# Fitting an antibody to a GreA/GreB C-terminal domain

A phenylalanine lies on a strand of this target, with leucines nearby and a loop carrying acidic residues just beyond it. The protein is a transcription elongation factor GreA/GreB C-terminal domain-containing protein from Devosia, and the binder is an antibody Fv.

Target sequence: MITSARPLLSRRDHAILTGIATQGGLGSPAYFRQLLEKLQNALVLEVEAIEPELATLGSLVRYRVNGGRAREHLLCLSPQHTDRQQGLSIKSHRGLALLGMAEGQIFAAPASDPEHPEAVELEMVLFQPEADGALVRCDYDRLQRHGT

Starting Fv: VH: QVQLVQSGGEVKKPGASVKVSCKASGYNFTKLTLSWVRQAPGQGLEWMGWIVLRKGTTNYEQKFQGRVTMTTDTSTGTAYMELRSLTSDDTAVYYCARMVFFSIGGPIIAGLDVWGQGTTVTVSS VL: DIQLTQSPDSLAVSLGERATINCKSSQSLLIELSGKSNLAWYQQKPGQPPKLLIYWASTRASGVPDRFSGSGSGTDFTLTISSLQAEDVAVYYCQQNSILSQTFGGGTKVDIK

Predicted complex (target, then binder):
């Protein structure tokens, strides 16, 4: 089911995408249209509002393209040295589509054939840093206190 | 304070399976991701995979894919690692350990900061 | 797959002297978003589980004495014990951490001379 639901972005992920959009020089015109559309439609969430089923930067995701076989990739910023077992850059069409999707959603992503965009389905978030990570302690007692 | 307490040592024959438990306390069990690491006698450390305790989702090292199953029981706060089709090469101490990382954005794992005491598995004919 | 090579395999150092352990990665461990390198150091004494000493190449874990320090970035890393104590006799391991895989070095045994 392809949905028109709004992308949900953490404050950090939104800032990173905004940085990509303002620096220019990345990818095709189709990528920039995809990026600007996502930024225009996104709802920005505080960390406390991020549900575990949301694909965020650093999430390990299981997804399918056009109903094909399951793929598992780590959503990452840099395309450097990416192989099939390491990561999927958010600077790619598929990576950008997945960022801010919830489990079960299907988004369209630009493909090499402009008349047949890819249907990218987020099947599962296997690991989400926000939900499944522990805060690293490096002797910052201030982080233990909550402000009002 | 997080503590990881593992099940006792086991002696197995080749071809059998072993299931090691790791009980977590002192932290919200559902916010833990645990790695399983083994160490053969006189050898270094070998990573086997991790499990997200909230969801039961796993990621296995390729060498163990198809032979290992990691599971959780949230009602008891216990994680399990089962290794099947044992050979003498599987004789080792098996550890569970907590993964620590930034909780906001980015794939930044700091390390394994809390370890279980280890479970010795001996495979002999 | 990331390979970690530790050197030396073993090291004997007099009490109060400096011990230096090296770890080399086959690939860069630099994490672009943080500027940190994703490398940890562990101490393991006989019959005990490993204990985390250093993470992100140079950050000391809580409760680790100041004589332990980590340095390096990218592919070349060093663990230094500035003044070796009797309780520091152990095997030391480096580790790269990725959500996709984790790799340990082969270990370095540190003994008193």
């Amino acid at each position: 089911m392809i949905t028109s639901a709004r992308p949900l972005l953490s404050r950090r992920d939104h800032a990173i995408l905004t940085g990509i959009a303002t620096q220019g020089g990345l990818g095709s015109p189709a990528y920039f249209r995809q990026l600007l559309e996502k930024l225009q439609n996104a709802l920005v969430l505080e960390v406390e509002a991020i549900e575990p089923e949301l694909a965020t930067l650093g999430s390990l995701v299981r997804y399918r393209v056009n109903g094909g076989r399951a793929r598992e990739h780590l959503l990452c910023l840099s395309p450097q040295h990416t192989d099939r077992q390491q990561g999927l850059s958010i600077k790619s069409h598929r990576g950008l589509a997945l960022l801010g999707m919830a489990e079960g959603q299907i988004f369209a992503a630009p493909a090499s054939d402009p008349e047949h965009p890819e249907a990218v389905e987020l099947e599962m978030v296997l690991f989400q840093p926000e939900a499944d990570g522990a805060l690293v302690r490096c002797d910052y007692d201030r982080l233990q206190r909550h402000g009002t | 304070q997080v503590q990881l307490v593992q099940s006792g040592g086991e002696v197995k024959k080749p071809g059998a399976s072993v299931k090691v438990s790791c009980k977590a306390s002192g932290y919200n069990f559902t916010k833990l991701t645990l790695s399983w690491v083994r160490q053969a006698p006189g050898q270094g450390l070998e990573w086997m995979g991790w499990i997200v305790l909230r969801k039961g989702t796993t990621n296995y090292e390729q060498k163990f894919q198809g032979r290992v199953t990691m599971t959780t029981d949230t009602s008891t706060g216990t994680a399990y690692m089962e290794l099947r089709s044992l050979t003498s090469d599987d004789t080792a101490v098996y550890y569970c350990a907590r993964m620590v990382f930034f909780s906001i954005g980015g794939p930044i794992i700091a390390g394994l900061d809390v370890w279980g005491q280890g479970t010795t598995v001996t495979v002999s004919s | 797959d990331i390979q970690l090579t530790q050197s030396p395999d073993s090291l004997a150092v007099s009490l109060g002297e400096r011990a230096t352990i090296n770890c080399k990665s086959s690939q860069s461990l630099l994490i672009e978003l943080s500027g940190k390198s994703n490398l940890a150091w562990y101490q393991q004494k006989p019959g005990q589980p490993p204990k985390l000493l250093i993470y992100w190449a140079s950050t000391r874990a809580s409760g680790v004495p100041d004589r332990f320090s980590g340095s390096g970035s990218g592919t070349d890393f060093t663990l230094t014990i500035s003044s070796l104590q009797a309780e520091d006799v152990a095997v030391y391991y480096c580790q790269q951490n990725s959500i996709l895989s984790q790799t340990f070095g082969g270990g370095t045994k540190v003994d008193i001379k």

Every structure and binding outcome here is computed, and none is measured. Antibody residues are marked heavy or light and numbered sequentially along each chain; unmarked residues belong to the target. Each round modifies the parent, the best design so far.

## Round 1

Heavy Tyr27His, heavy Thr33Leu and light Leu100Tyr enter together. Heavy Tyr27 grazes Ala134, heavy Thr33 hydrogen-bonds to the Asp132 backbone, and light Leu100 rests against Leu74 and Gln86.

This sequence is predicted to bind much more loosely and is dropped. No reliable pose emerges. Leucine cannot supply threonine's hydroxyl, but any of the substitutions could be responsible.

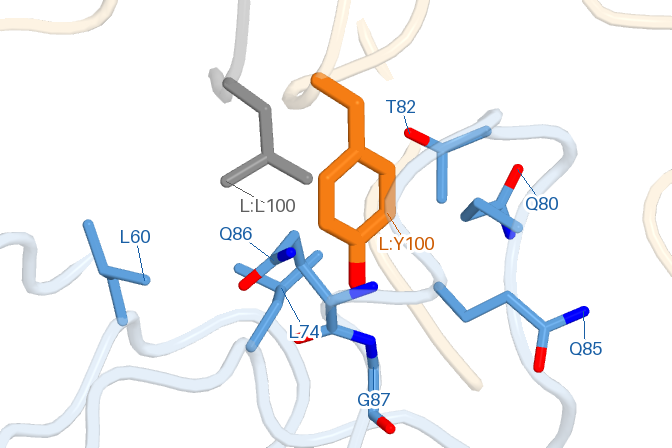
Light Leu100Tyr near Leu60, Leu74 and Gln86, with the old side chain gray, the new one orange and target residues blue. Only one of the repeated predictions is pictured each time, with dashes for its possible hydrogen bonds; the discussion ignores those that don't recur across predictions.

## Round 2

Heavy Phe101Ala removes a ring from CDR-H3. The phenylalanine lies against Phe127 and Gly133, while its backbone hydrogen-bonds to that of Ala134.

The computed call is better, and the variant becomes the parent. The pose shifts, with the alanine touching Gly133 and bonding to it backbone to backbone. A small side chain probably lets the loops meet more comfortably, even at the cost of an aromatic contact.

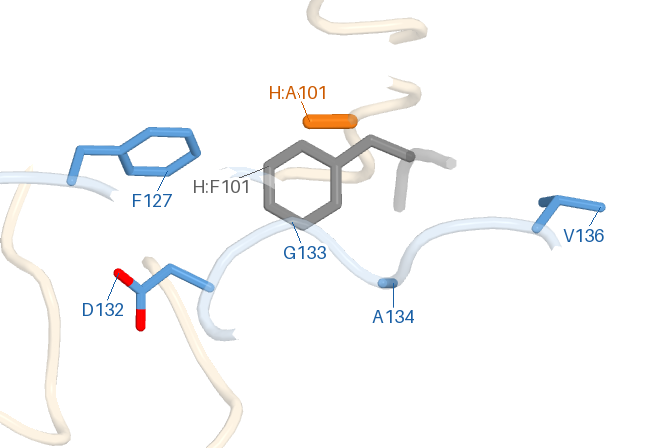
Heavy Phe101Ala beside Phe127, Gly133 and Ala134.

## Round 3

Tyrosine is introduced through heavy Val100Tyr, heavy Ala101Tyr and light Glu32Tyr. Heavy Val100 brushes Gly133 and Ala134, heavy Ala101 bonds to Gly133, and light Glu32 contacts Leu77.

The variant is predicted to be strongly affinity-lowering, so the parent stays. It cannot be placed with confidence. Adjacent rings may crowd the target loop, though the light substitution could also contribute.

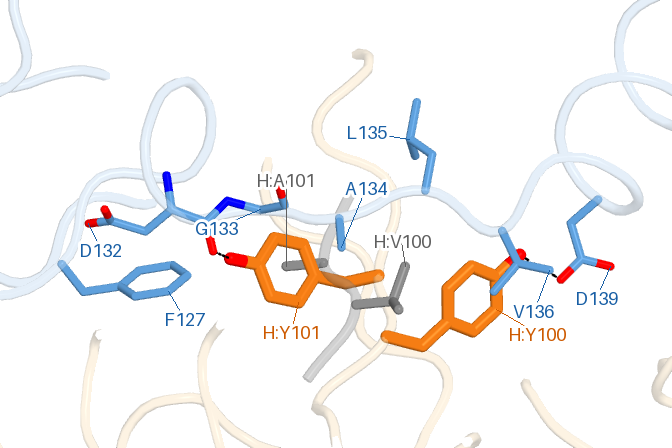
Heavy Val100Tyr and Ala101Tyr along the target stretch from Asp132 to Val136.

## Round 4

Heavy Ile104Val and Ile108Gly accompany light Gly35Pro. Only heavy Ile104 has a steady contact, with Leu143.

The modelled interaction gains strength, and all three substitutions are kept. The valine meets Cys138 as well as Leu143, while the other two positions remain out of contact. Heavy Met99 gains a backbone bond to Ala134, and heavy Ala101 moves from Gly133 to Pro129. Glycine frees a backbone and proline restricts it, so loop reshaping may explain the gain, but no single substitution can be credited.

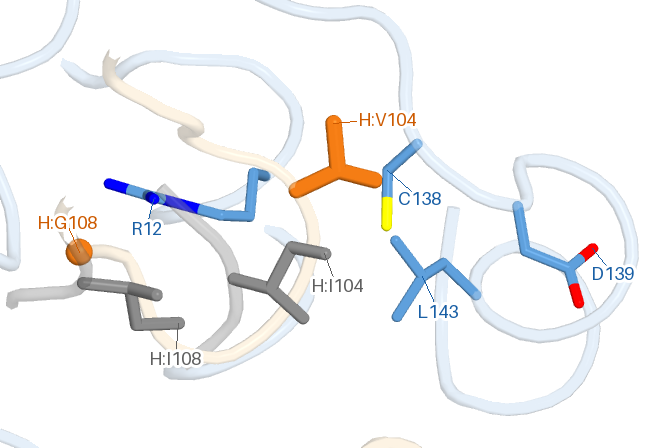
Heavy Ile104Val and Ile108Gly with Arg12, Cys138 and Leu143.

## Round 5

Heavy Arg54Lys is paired with light Ser101His. The arginine leans on Pro52 and forms a salt bridge with Asp132; the serine only skims Arg84.

The predicted effect on binding is an improvement, making this the new parent. Neither new residue has much contact. Instead, heavy Lys55 leaves its salt bridge with Glu103 to engage Asp132 and Pro52, and heavy Met99 loses its backbone bond. The neighboring lysine may be the better partner for Asp132, although the two substitutions are not separated.

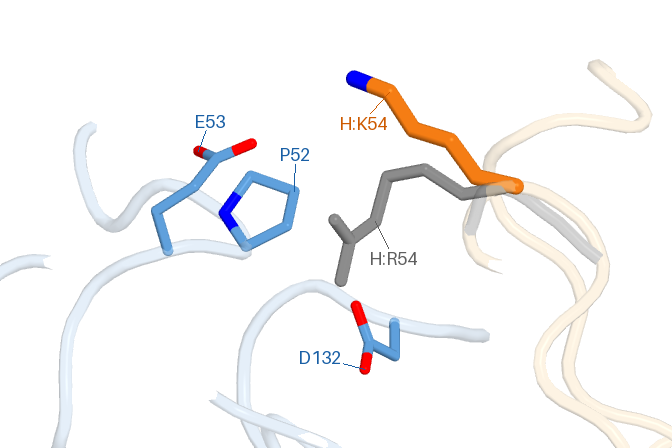
Heavy Arg54Lys near Pro52, Glu53 and Asp132.

## Round 6

The substitutions are heavy Thr57Trp, Ala101Val and Val104Asn. Heavy Thr57 contacts Met124 and Leu126 and bonds to the latter's backbone. Heavy Ala101 touches Pro129 and now pairs its backbone with Ala134 and Val136, while heavy Val104 grazes Arg12 and Tyr140.

This sequence is expected to bind far more loosely and is discarded. No dependable pose is found. Added bulk at two backbone-bonding positions is a plausible cause.

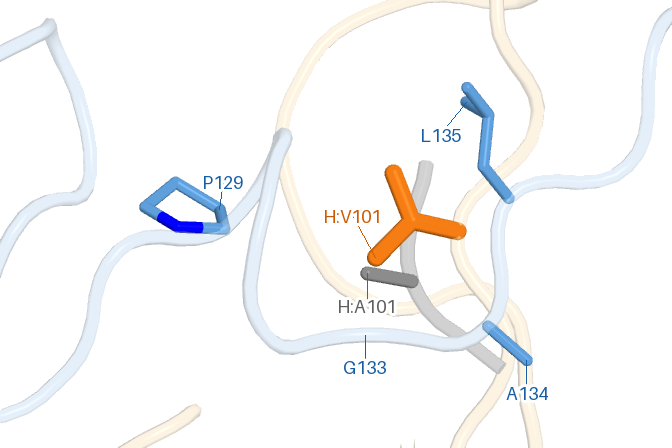
Heavy Ala101Val near Pro129, Gly133 and Ala134.

## Round 7

Heavy Val52Leu and light Leu33Phe enlarge two hydrophobic residues. The valine sits against Asp132, and the leucine against Ile16 and Leu77.

The computed call is much worse, and the parent stands. Both positions keep their partners, but the pose shifts and heavy Lys55 trades Asp132 for Glu103. The extra volume may displace the antibody from its favored seating.

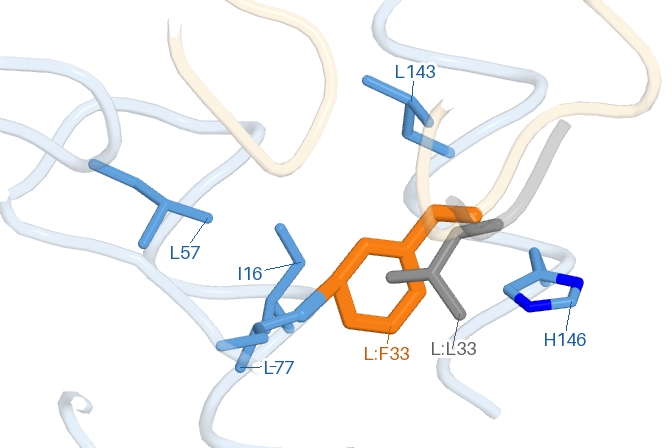
Light Leu33Phe with Ile16, Leu57 and Leu77.

## Round 8

Heavy Ile109Met and light Tyr55Met introduce flexible side chains. The isoleucine contacts Phe127, and the framework tyrosine contacts Val136.

The variant is predicted to be sharply affinity-lowering and is set aside. Heavy Met109 still reaches Phe127, but light Met55 has no steady partner. The bonds from heavy Lys55 to Asp132 and from heavy Ser103 to Arg12 also disappear. Methionine may brace these surfaces less well than a ring or branched chain.

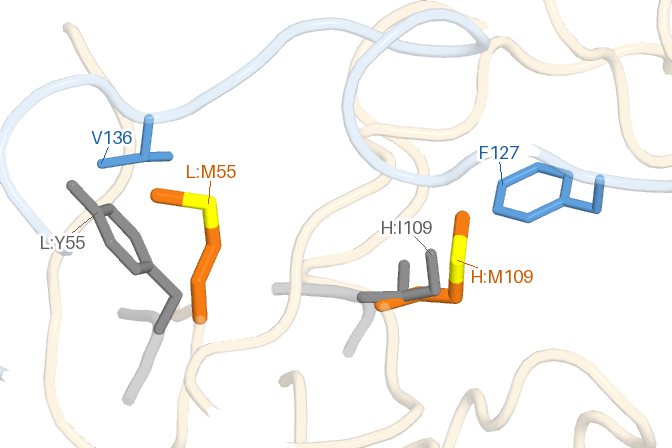
Heavy Ile109Met and light Tyr55Met with Phe127 and Val136.

## Round 9

Heavy Ala101Phe restores the original ring, alongside heavy Pro107Tyr. The alanine touches Pro129 and bonds to the target backbone; the proline nestles among Arg12, Leu57, Gly58 and Pro129.

The modelled interaction loses strength, so neither is kept. The phenylalanine preserves the backbone bonds and reaches Phe127, but heavy Met99 and Ile109 lose that residue, suggesting competition for space. The tyrosine retains only Leu57 and Gly58.

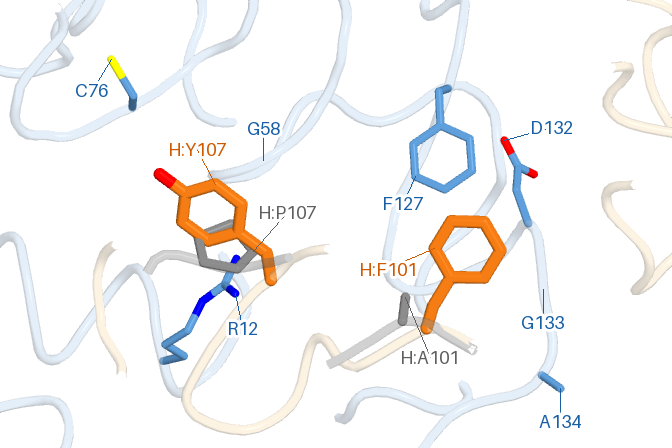
Heavy Pro107Tyr and Ala101Phe near Arg12, Gly58, Phe127 and Gly133.

## Round 10

Heavy Thr57Gln and Pro107Thr join light Ile99Val. Heavy Thr57 holds Met124 and Leu126, heavy Pro107 fills its niche by Arg12, and light Ile99 meets Gly58, Leu74 and Phe127.

The predicted effect is a large reduction in binding, and the parent remains. The glutamine lacks the backbone bond to Leu126, the new threonine misses Arg12 and Pro129, and the valine exchanges Gly58 for Leu60. Heavy Lys55 again leaves Asp132. Several losses probably add up.

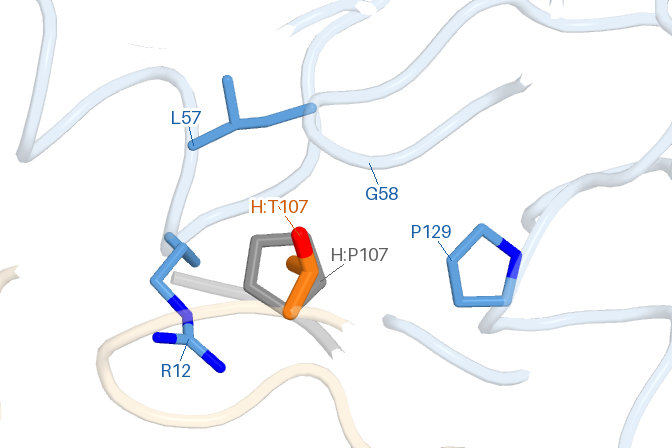
Heavy Pro107Thr among Arg12, Leu57, Gly58 and Pro129.

## Round 11

Heavy Leu32Val, heavy Ile109Val and light Leu33Ala all shorten side chains. Heavy Leu32 skims Asp132 and Gly133, heavy Ile109 touches Phe127, and light Leu33 covers Ile16 and Leu77.

This sequence is predicted to bind much more loosely and is not retained. Heavy Val32 remains marginal, heavy Val109 falls short of Phe127, and light Ala33 only brushes Leu77. Lost hydrophobic burial is the likely cost.

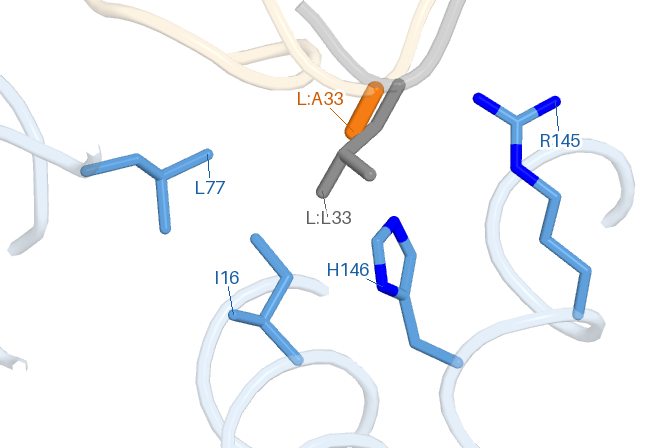
Light Leu33Ala near Ile16 and Leu77.

## Round 12

Heavy Ser103Ala removes a hydroxyl. The serine hydrogen-bonds to Arg12 and Glu130 and lies against the latter.

The computed call is no appreciable difference, and the parent is unchanged. The alanine still touches Glu130 and bonds to Arg12 through its backbone. The hydroxyl seems dispensable, perhaps because water competes for such polar partners.

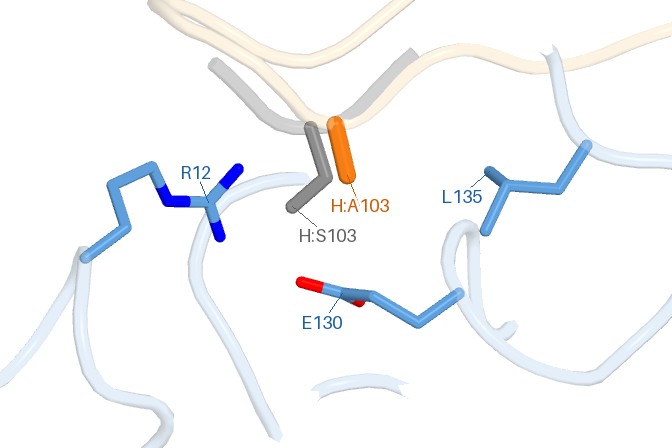
Heavy Ser103Ala with Arg12, Glu130 and Leu135.

## Round 13

Heavy Val52Ile adds one carbon to the residue beside Asp132.

The variant is predicted to be strongly affinity-lowering and is rejected. The isoleucine gains Phe127, but heavy Thr33 loses it, and heavy Lys55 switches from Asp132 to Glu103. This isolated substitution suggests a tight size limit, consistent with the leucine of round 7.

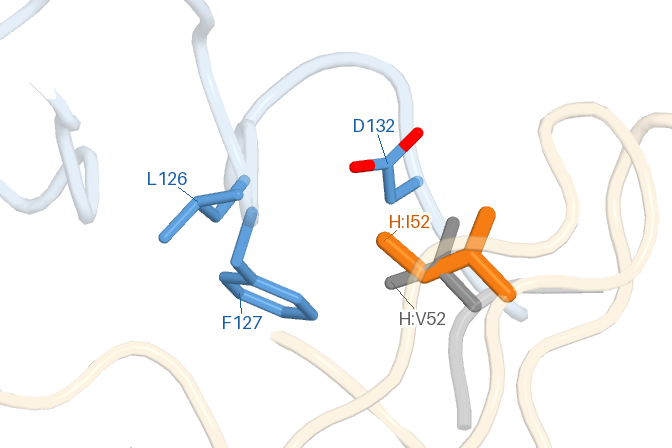
Heavy Val52Ile near Leu126, Phe127 and Asp132.

## Round 14

Heavy Lys31Ser, Ala101Phe and Pro107Gly are combined. The lysine grazes Asp132 through Ala134, while the alanine and proline both touch Pro129, the proline also meeting Arg12, Leu57 and Gly58.

The modelled interaction loses a great deal of strength, and the parent is kept. The serine stays peripheral, and the phenylalanine again takes Phe127 as heavy Met99 loses it. The glycine scarcely reaches Gly58, so both the shape and rigidity of proline may be missed.

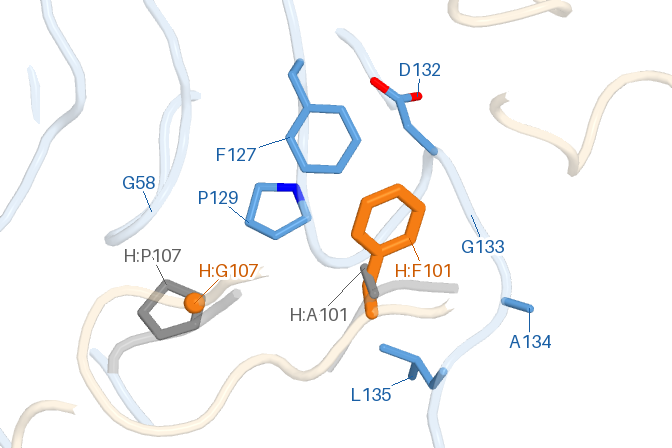
Heavy Ala101Phe and Pro107Gly with Gly58, Phe127 and Pro129.

## Round 15

Heavy Val52Leu returns with heavy Arg98Lys and Ala101Ile. The valine contacts Asp132, the arginine Ala134, and the alanine Pro129 and the backbones of Ala134 and Val136.

The predicted effect is a steep reduction in binding, so the variant is dropped. The leucine moves to Phe127 and the lysine has no steady partner. The isoleucine contacts Phe127, Asp132 and Gly133, and its backbone bonds to Leu135 in place of Val136. Heavy Thr33 loses its hydrogen bond. Crowding probably disturbs the alignment of the loops.

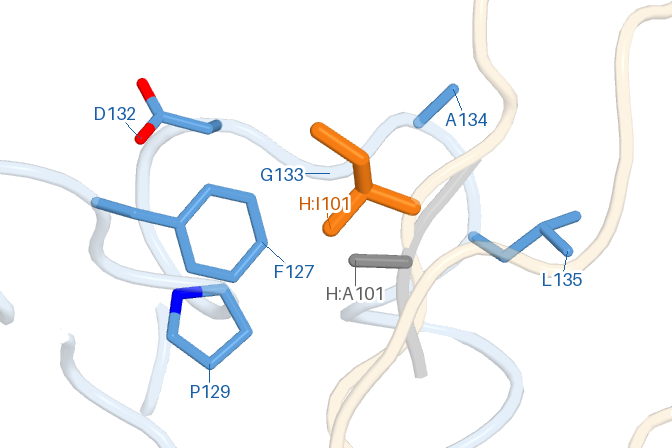
Heavy Ala101Ile near Phe127, Asp132, Gly133 and Leu135.

## Round 16

Heavy Tyr27Trp, Val100Ile and Phe102Tyr are conservative enlargements. The tyrosine brushes Ala134, the valine spans Ala134, Leu135 and Val136, and the phenylalanine skims the last two.

This sequence is expected to bind more loosely, leaving the parent in place. The tryptophan finds no steady contact, the isoleucine loses Leu135, and the new tyrosine remains marginal. These small changes do not clearly explain the decline.

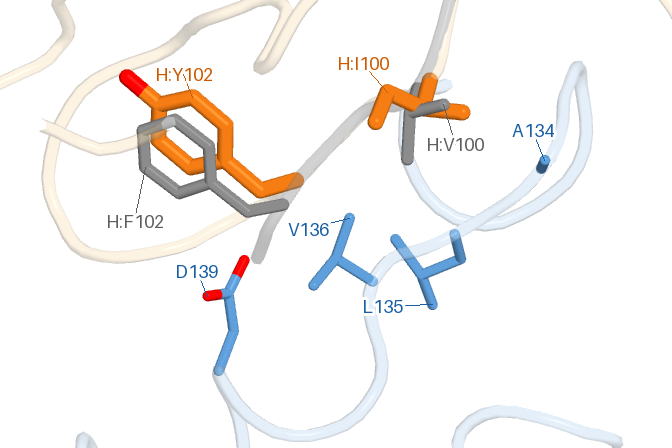
Heavy Val100Ile and Phe102Tyr beside Ala134, Leu135 and Val136.

## The resulting design

The best design is that of round 5, carrying heavy Arg54Lys, Phe101Ala, Ile104Val and Ile108Gly with light Gly35Pro and Ser101His. It is predicted to bind far better than the starting antibody, and its interface is modelled with confidence.

Final Fv: VH: QVQLVQSGGEVKKPGASVKVSCKASGYNFTKLTLSWVRQAPGQGLEWMGWIVLKKGTTNYEQKFQGRVTMTTDTSTGTAYMELRSLTSDDTAVYYCARMVAFSVGGPGIAGLDVWGQGTTVTVSS VL: DIQLTQSPDSLAVSLGERATINCKSSQSLLIELSPKSNLAWYQQKPGQPPKLLIYWASTRASGVPDRFSGSGSGTDFTLTISSLQAEDVAVYYCQQNSILHQTFGGGTKVDIK

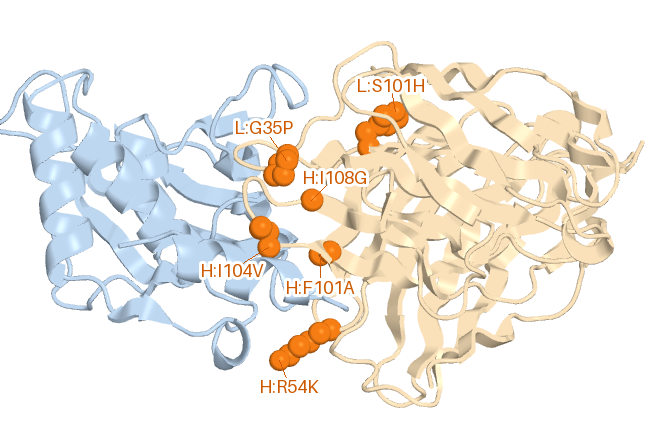
The final complex, with the target pale blue, the antibody pale orange and side chains that differ from the start as orange spheres.

## What this target wants

The predictions favor surrounding Phe127 with closely fitted side chains: heavy Thr33, Trp50, Met99 and Ile109, and light Ile99. Light Leu33 and Leu100 cover the neighboring hydrophobic patches, and aromatic light Tyr55 and Trp56 meet Val136.

Along the target loop, they favor a small residue at heavy 101, whose backbone pairs with Ala134 and Val136. Heavy 52 suits valine, with heavy Lys55 nearby to bridge to Asp132. Threonines at heavy 33 and 57 supply hydrogen bonds to the target backbone, and compact proline fits heavy 107, although these preferences rest on combined substitutions. Heavy 103 accepts serine or alanine.

The predictions most clearly disfavor extra bulk at heavy 52 and 101. Less certainly, they discourage shortening heavy Ile109 or light Leu33. A new contact with Phe127 is of little apparent value when it displaces the contacts around it.